# Interface mutations in an antibody Fv against a bacterial DUF952 protein

The surface covered by the Fv on its target, a bacterial DUF952 domain-containing protein, spanned helices, loops and strands and mixed aromatic and aliphatic side chains with charged ones. All structures and changes in binding described here came from a computational model that assessed predicted interfaces, and none was measured.

Target sequence: MLIYKILRADEWAALQSSGETAGAPIDVSDGFVHFSTAEQVRETAAKHFAGADGLLLLAFDANALGEALKWEVSRGGALFPHLYAPLRLADVLWHKVLPFENGAHEFPDDL

Starting Fv: VH: QVQLVQSGAEVKKPGASVKVSCKGSGYTFTEGLMHWVRQAPGQRLEWIGEINIRYGNTKYNQKFKGRVTLTVDISASTAYMELSSLRSEDTAVYYCARKLADYDDPDIKMIWGQGTLVTVSS VL: DVVMTQSPLSLPVTPGEPASISCRSSQSHLLGGLGTLINWYLQKPGQSPQLLIYGISDRASGVPDRFSGSGSGTDFTLKISRVEAEDVGVYYCMQKDMYSTTFGQGTKVEIK

Predicted complex (target, then binder):
């Protein structure tokens, strides 16, 4: 099962440089790395990244992250994948530029 | 009505221990981080540590390693901070605090307990 | 350990004037591969601290727009465009990473 992380360009550069990160400011604040499912990721972009350029969409295999990945109810009643470990470059399956065009971010068709 | 209510002031002798409670009400007390911060008279804020409410894992300021223990009783909606081997320098107001907003809510809100004065006097 | 250094430590102001507080971190929030969080807090006299600025520049819920944060790397600034009497207190910057949380010394803002 694929899960996704949106990073800003400087966050992606830091992950590439060091091999791991505690995540974005929200992840550091909450004490775990936030991910989105294919069904959640467009809403995440709209709520938290509206109008932002230079975003990267990162894909991960939820099964490969092991027991540190917890599926937890968040506000709104949905289960969200939360990683109680550093985000590691070695776990990224692929990354893609996530451009902002015509009022929305352009996601890959394969979700 | 969302609030954190801390236990009352304590007076302790050097070498004793103190356990401060922090009870949450008006929201679901099952997830997130509980932070503990202290402030000695006339001094800056000083982070003590944090505990994950659901899983109980902790991080501590190295300054307090070996003397501080953070715990949570989910059934009582209460977090605890225990500080042992007290010294006069531990005289401070102790605060608990946590974030209330979730990942999908753009409103960021923190709540703080009212503070607990711990006085260590010989 | 991260060290946060605030300047000035005391800031007497006249109501209606701007105020600016600097915070310098010994560790860049952009380097080292660790995610970091930069916040600003206000502690009014006799009160618990309150969050003002989240993540360098985002105002917390209910914080007036006269407060603004900025910065990058090691240098961060809190600005108050027009100080009001209710803004007196001690302002703290804070840096959190995956290991620790560190506050600055505080800047006492008071009416002169």
């Amino acid at each position: 099962m694929l899960i996704y992380k949106i990073l800003r360009a400087d966050e992606w550069a830091a992950l590439q440089s060091s091999g791991e990160t505690a995540g974005a400011p929200i992840d550091v604040s909450d004490g775990f790395v936030h991910f989105s499912t294919a069904e959640q990721v467009r809403e995440t972009a709209a709520k938290h990244f509206a109008g932002a350029d230079g975003l990267l969409l990162l894909a991960f295999d939820a099964n490969a992250l092991g027991e540190a990945l917890k599926w937890e109810v968040s506000r709104g009643g949905a289960l969200f994948p939360h990683l109680y470990a550093p985000l590691r470059l070695a776990d990224v399956l692929w990354h893609k530029v996530l451009p902002f065009e015509n009022g929305a971010h352009e996601f890959p068709d394969d979700l | 009505q969302v609030q954190l209510v801390q236990s009352g002031a304590e007076v302790k002798k050097p070498g004793a221990s103190v356990k401060v409670s922090c009870k949450g009400s008006g929201y679901t007390f099952t997830e997130g981080l509980m932070h503990w911060v202290r402030q000695a008279p006339g001094q800056r804020l000083e982070w003590i540590g944090e505990i994950n409410i659901r899983y109980g894992n902790t991080k501590y300021n190295q300054k307090f390693k070996g003397r501080v223990t953070l715990t949570v009783d989910i059934s009582a909606s209460t977090a605890y901070m225990e500080l042992s081997s007290l010294r006069s320098e531990d005289t401070a107001v102790y605060y608990c605090a946590r974030k209330l907003a979730d990942y999908d809510d753009p409103d960021i809100k923190m709540i703080w307990g009212q503070g607990t004065l711990v006085t260590v006097s010989s | 350990d991260v060290v946060m250094t605030q300047s000035p430590l005391s800031l007497p102001v006249t109501p209606g004037e701007p105020a600016s507080i600097s915070c310098r971190s010994s560790q860049s929030h952009l380097l080292g591969g660790l995610g970091t969080l930069i916040n600003w807090y206000l502690q009014k006299p006799g009160q618990s601290p309150q969050l003002l600025i989240y993540g360098i520049s985002d105002r917390a819920s209910g914080v007036p727009d006269r407060f603004s944060g900025s910065g990058s790397g090691t240098d961060f600034t809190l600005k108050i465009s027009r100080v009001e009497a209710e803004d007196v207190g001690v302002y703290y910057c804070m840096q959190k990473d995956m290991y620790s949380t560190t506050f600055g010394q505080g800047t006492k803002v008071e009416i002169k």

Binder residues carry the prefix H: for the heavy chain or L: for the light chain, and target residues carry none. Numbering is sequential along each chain. Each candidate was a single mutation of the current lead, initially the starting Fv, and was compared with that lead.

## H:H35Y

Replacing histidine with tyrosine at H:35 in CDR-H1 made the Fv less likely to bind, by the model. The histidine had only grazed target S29, and the tyrosine variant could not be placed reliably. The larger ring may have been hard to accommodate, but there were no dependable contacts to confirm this.

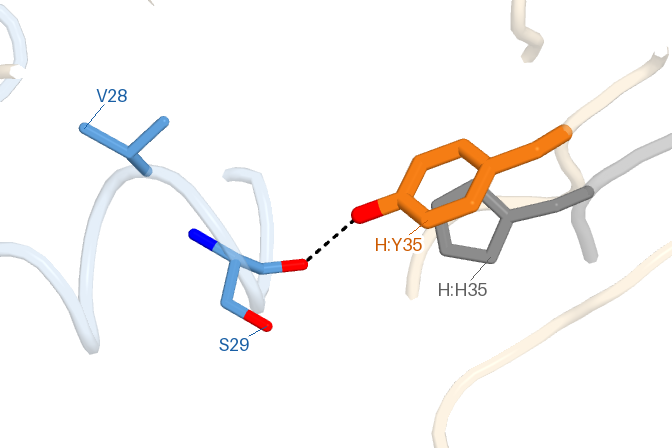
H:H35Y is shown with the old side chain in gray, the new one in orange, and target V28 and S29 in blue. Each close-up shows one of several predicted models, with close polar atoms joined by dashes; the text goes by what most predictions agree on, which may be fewer bonds.

## L:G32L

The CDR-L1 mutation L:G32L scored about level with the current lead and was not kept. Neither glycine nor leucine made persistent contact with the target, so the added hydrophobic surface apparently found no partner. Elsewhere, H:Y55 stopped packing against E72.

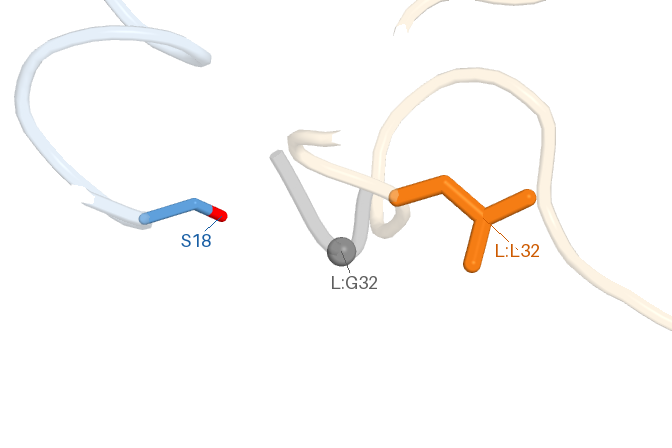
L:G32L is shown with target S18.

## L:G35L

Leucine in place of L:G35, in the same loop, gave a predicted loss. The glycine backbone had formed a hydrogen bond with target T21, whereas the pose of the mutant was uncertain. Glycine permits close approach and unusual backbone angles, either of which this loop may have needed.

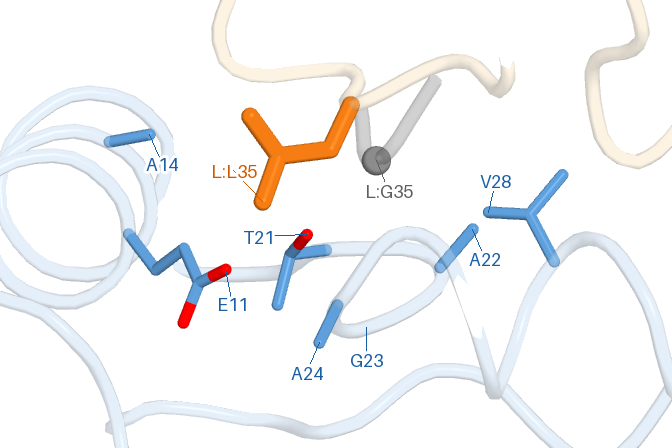
L:G35L is shown with target E11, A14, T21 to A24, and V28.

## H:E31Y

The CDR-H1 mutation H:E31Y produced a large predicted gain, and the candidate became the current lead. Glutamate had scarcely reached target V73. Tyrosine lay against F32, E72 and H82 and formed a hydrogen bond with the V73 backbone. Nearby, H:R54 took over the packing against E72 from H:Y55, which also lost its hydrogen bond there. The gain probably came from fitting a ring against a partly aromatic patch, perhaps helped by removing a negative charge near E72.

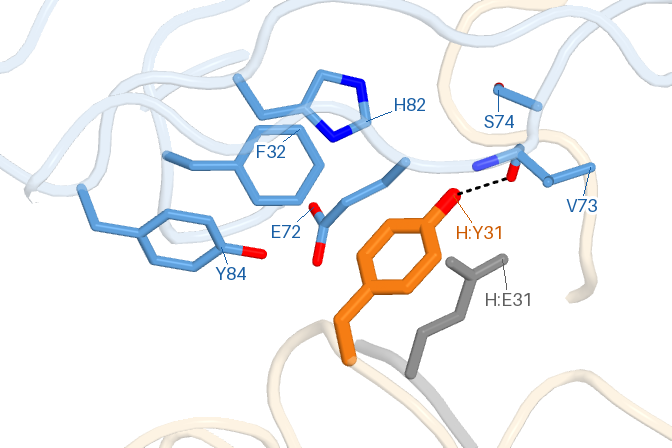
H:E31Y is shown with target F32, E72, V73, S74, H82 and Y84.

## H:Y31K

With lysine replacing H:Y31, the Fv was a poorer predicted binder, so tyrosine stayed. Lysine preserved the contacts with F32 and E72 and the bond to the V73 backbone but lost H82. New hydrogen bonds formed at H:N52 and H:K99, while H:Y103 lost its hold on F32 and S74. A charge complementary to E72 was apparently no substitute for the broad aromatic ring.

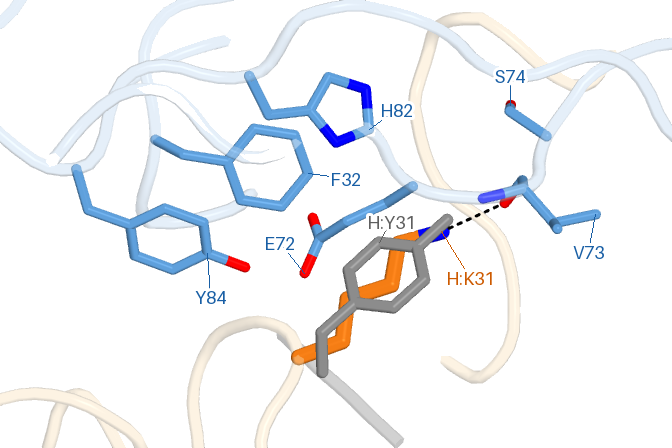
H:Y31K is shown with target F32, E72, V73, S74, H82 and Y84.

## H:P106D

The CDR-H3 candidate H:P106D scored far below the current lead. Proline had rested against target K47 and H48. Aspartate instead formed a salt bridge with K47 and leaned on R75. Other contacts shifted too: H:D102 gained F32 and H34, while H:Y31 lost H82 and H:R54 lost E72. The rigid proline may have maintained a loop shape worth more than the new ion pair.

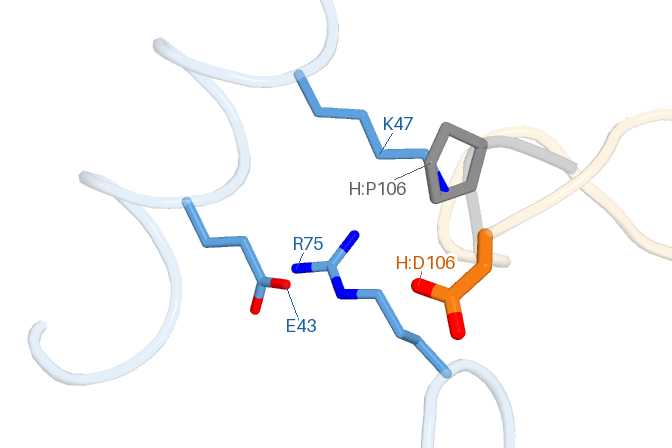
H:P106D is shown with target E43, K47 and R75, with the old binder superimposed on the new pose.

## H:Y103P

Proline in place of H:Y103 in CDR-H3 made the Fv more likely to bind, by the model, and was carried forward. Tyrosine had contacted D30 and F32 and bonded to S74 through its backbone. Proline retained only F32, and CDR-H2 lost some packing against E72 and Y84. These contacts did not explain the gain, although restricting the loop to a suitable conformation was one possibility.

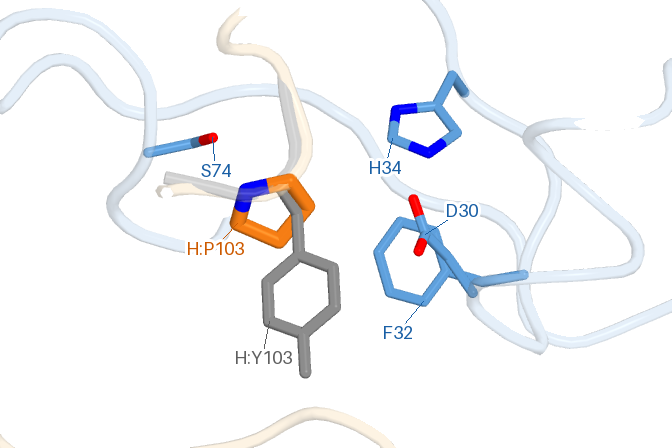
H:Y103P is shown with target D30, F32, H34 and S74.

## L:T36V

A predicted gain followed the CDR-L1 mutation L:T36V, which joined the current lead. Threonine and valine both merely brushed P25 and V28, so the contacts offered no clear cause. Valine keeps the branched shape of threonine while exchanging a hydroxyl for a methyl group, which may have suited these nonpolar neighbours.

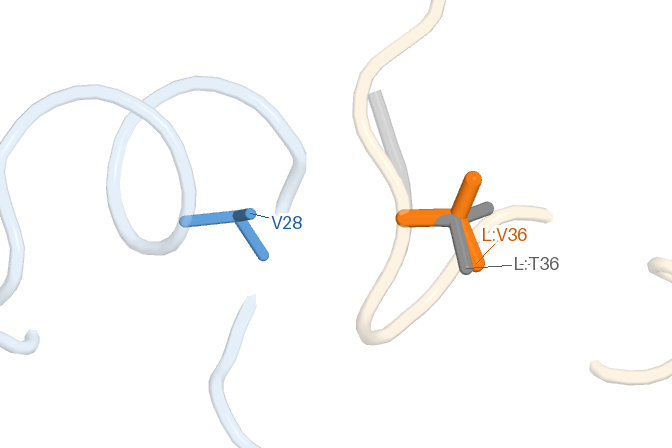
L:T36V is shown with target V28.

## L:G32Y

Introducing tyrosine at L:G32 yielded a poorer predicted binder. In the current lead, the glycine lay at the fringe of target D10, E11 and A14. Tyrosine established no lasting contact, and nearby L:L34 lost its packing against G23. Since leucine had been neutral in the starting Fv, the penalty may have reflected the larger ring or the changed background.

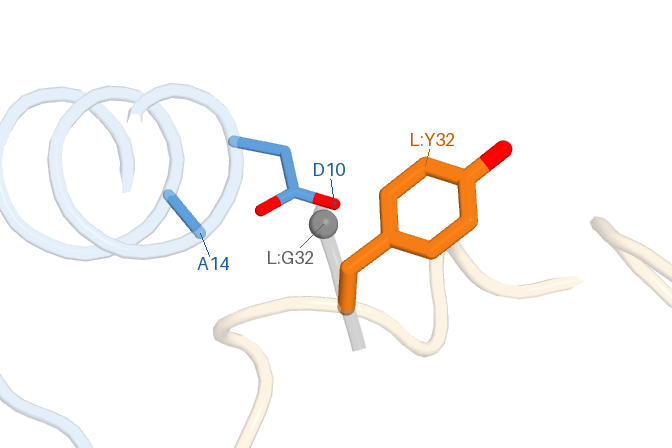
L:G32Y is shown with target D10 and A14.

## L:K96V

In CDR-L3, L:K96V caused a large predicted loss. Lysine had packed against V28 and S29, which valine hardly reached, and the backbone hydrogen bond between L:G35 and G23 disappeared. The lysine had no salt bridge to the target, suggesting that its long aliphatic stem supplied a reach that the short, branched valine lacked.

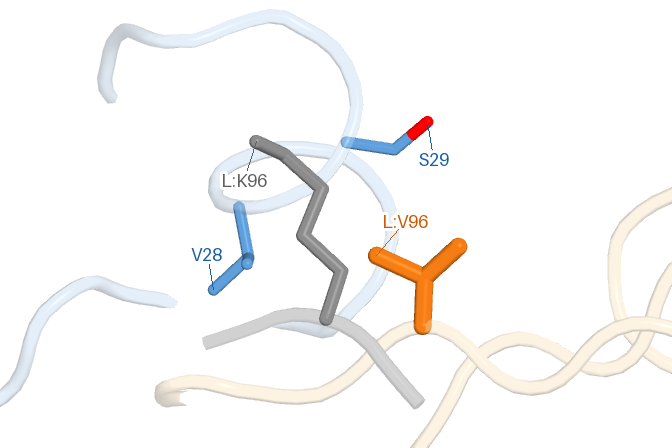
L:K96V is shown with target V28 and S29.

## L:L37G

The CDR-L1 candidate L:L37G scored below the current lead. Leucine had covered P25, V28 and S29, and glycine left only marginal contact with them. L:N39 and L:Y54 gained hydrogen bonds in the S29 and D30 region, but H:Y31 and H:L33 lost packing. The new polar contacts apparently could not replace hydrophobic cover over this helix.

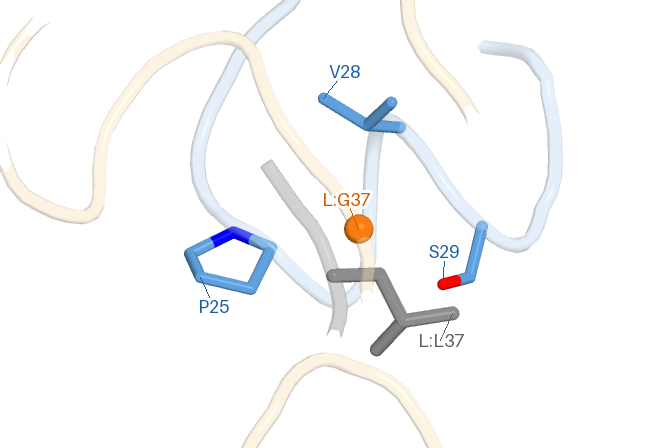
L:L37G is shown with target P25, V28 and S29.

## L:V36L

Lengthening L:V36 to leucine made the Fv much less likely to bind, by the model. Valine had lightly touched P25 and V28, and leucine grazed only P25. The larger changes were next door, where L:L34 lost L15 and G23, and L:G35 lost its backbone bond to G23. Taken with the threonine result, this suggested that a compact, β-branched residue helped position the loop.

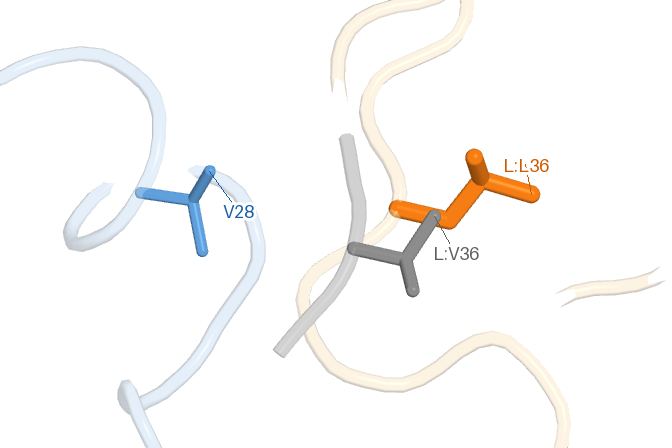
L:V36L is shown with target V28.

## H:L33V

Shortening H:L33 to valine in CDR-H1 led to a predicted loss. Leucine had lain against D30, whereas valine only skimmed it. H:Y31 also lost H82, although L:L31 gained contact with A14. The extra length of leucine was probably needed to reach the target here.

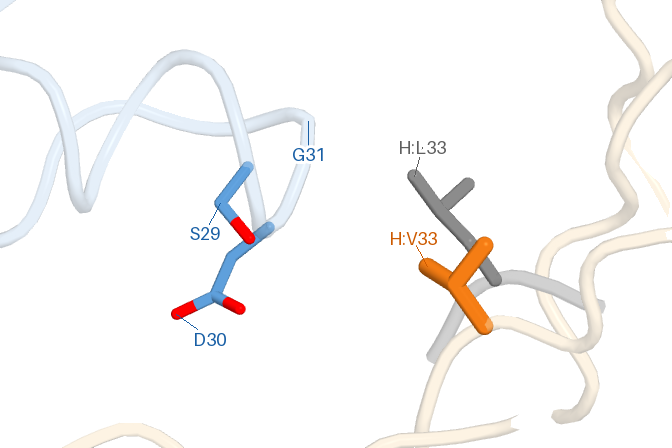
H:L33V is shown with target S29, D30 and G31.

## H:D104E

The CDR-H3 mutation H:D104E gave a poorer predicted binder. Aspartate had formed side-chain hydrogen bonds with target H34, S74 and H82, and backbone bonds with H48, S74 and R75. Glutamate kept the packing against S74 and F80 but lost the bonds to S74 and R75, which bonded to H:D102 instead. With charge unchanged, the extra methylene group probably disturbed a closely spaced polar network.

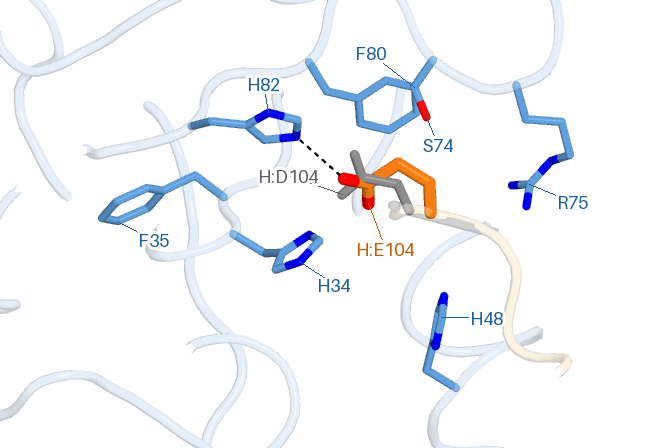
H:D104E is shown with target H34, F35, H48, S74, R75, F80 and H82.

## L:G35L alongside L:V36

Applied to the current lead, which now carried H:Y31, H:P103 and L:V36, L:G35L scored below it. The glycine backbone had bonded to T21 and G23. Leucine lost those bonds and made only glancing contacts, while L:L34 lost its packing against E11, A14 and L15. The added side chain appeared to keep the loop from seating closely.

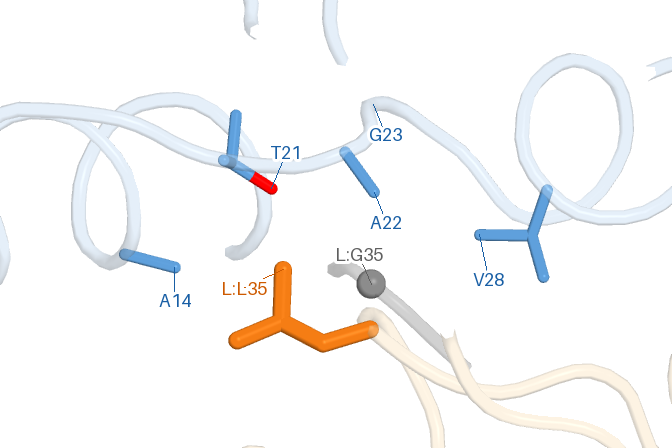
L:G35L is shown with target A14, T21, A22, G23 and V28.

## H:Y31E

Returning H:Y31 to the starting glutamate resulted in a predicted loss. Tyrosine had packed against F32, E72, V73 and H82 and bonded to the V73 backbone, whereas glutamate held no stable contact. CDR-H3 contacts also rearranged, with H:P103 losing F32 and H:D104 losing its bond to target H34. This agreed with the earlier preference for an uncharged ring at this position.

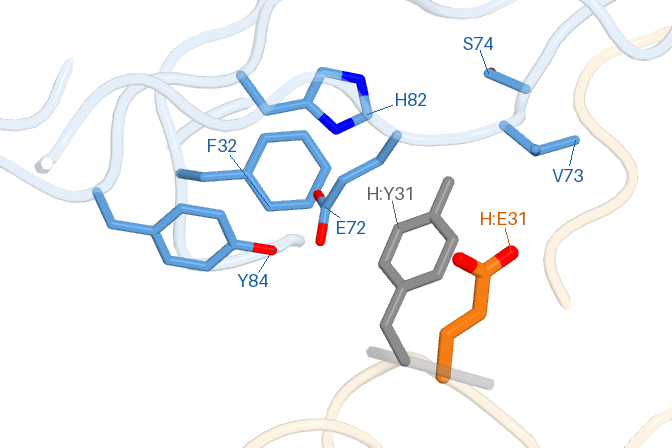
H:Y31E is shown with target F32, E72, V73, S74, H82 and Y84.

## L:G35H

Histidine in place of L:G35 made a far poorer predicted binder. Its ring packed against E11 and A14, but the backbone bonds to T21 and G23 were gone, and L:L34 lost E11, A14 and L15. Histidine seemed to gain its contacts by displacing its neighbour, which, like the leucine results, pointed to little room for a side chain.

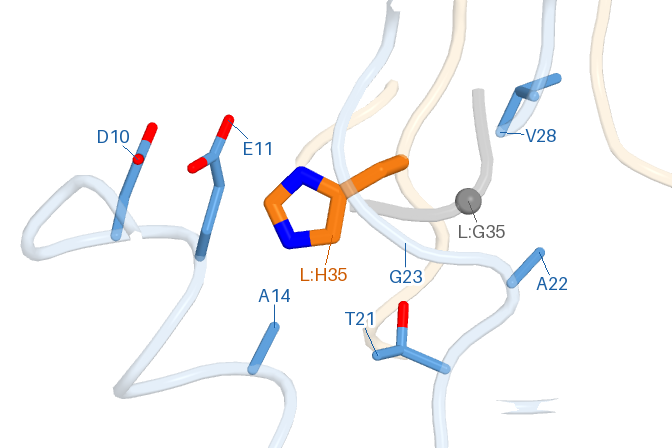
L:G35H is shown with target D10, E11, A14, T21 to G23, and V28.

## The design combining H:E31Y, H:Y103P and L:T36V

The highest-ranked variant carried H:E31Y, H:Y103P and L:T36V. It scored far above the starting Fv, and its interface was predicted with confidence.

Final Fv: VH: QVQLVQSGAEVKKPGASVKVSCKGSGYTFTYGLMHWVRQAPGQRLEWIGEINIRYGNTKYNQKFKGRVTLTVDISASTAYMELSSLRSEDTAVYYCARKLADPDDPDIKMIWGQGTLVTVSS VL: DVVMTQSPLSLPVTPGEPASISCRSSQSHLLGGLGVLINWYLQKPGQSPQLLIYGISDRASGVPDRFSGSGSGTDFTLKISRVEAEDVGVYYCMQKDMYSTTFGQGTKVEIK

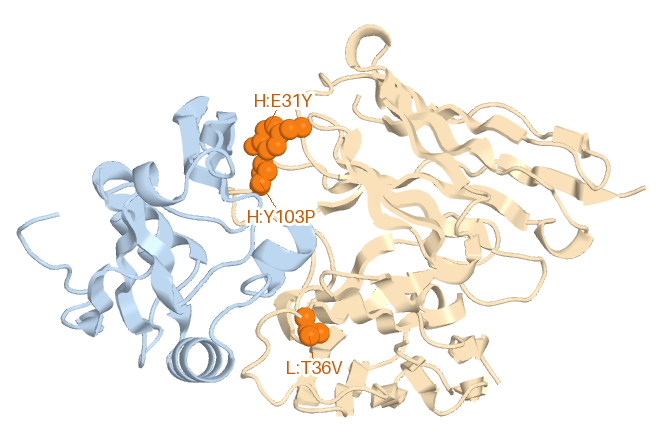
The whole final complex is shown with the target in pale blue, the binder in pale orange, and side chains that differ from the start as orange spheres.

## What the predictions favored against this target

In the heavy chain, the predictions favored tyrosine at H:31 against F32, E72, V73 and H82, and the short aspartate at H:104 for the hydrogen bonds around target H34, S74 and H82. Proline was preferred at H:103 and H:106, possibly for loop shape, and leucine at H:33 for reaching D30. Salt bridges from H:R54 to E72 and from H:K99 to D30, along with packing by H:Y55, L:L34 and L:Y54, also featured in the modelled interface, but these positions were not varied.

In the light chain, the model favored glycine at L:35 for backbone bonding to T21 and G23, a compact nonpolar valine at L:36, and side chains long enough to cover V28 and S29, namely leucine at L:37 and lysine at L:96. Added bulk at L:32 brought no predicted benefit.

The changes to avoid, by these predictions, were charged residues at H:31, aspartate at H:106, larger side chains at L:35, L:36 or H:104, and shorter ones at H:33, L:37 or L:96. A new salt bridge or hydrogen bond did not ensure a predicted gain when the surrounding packing was lost.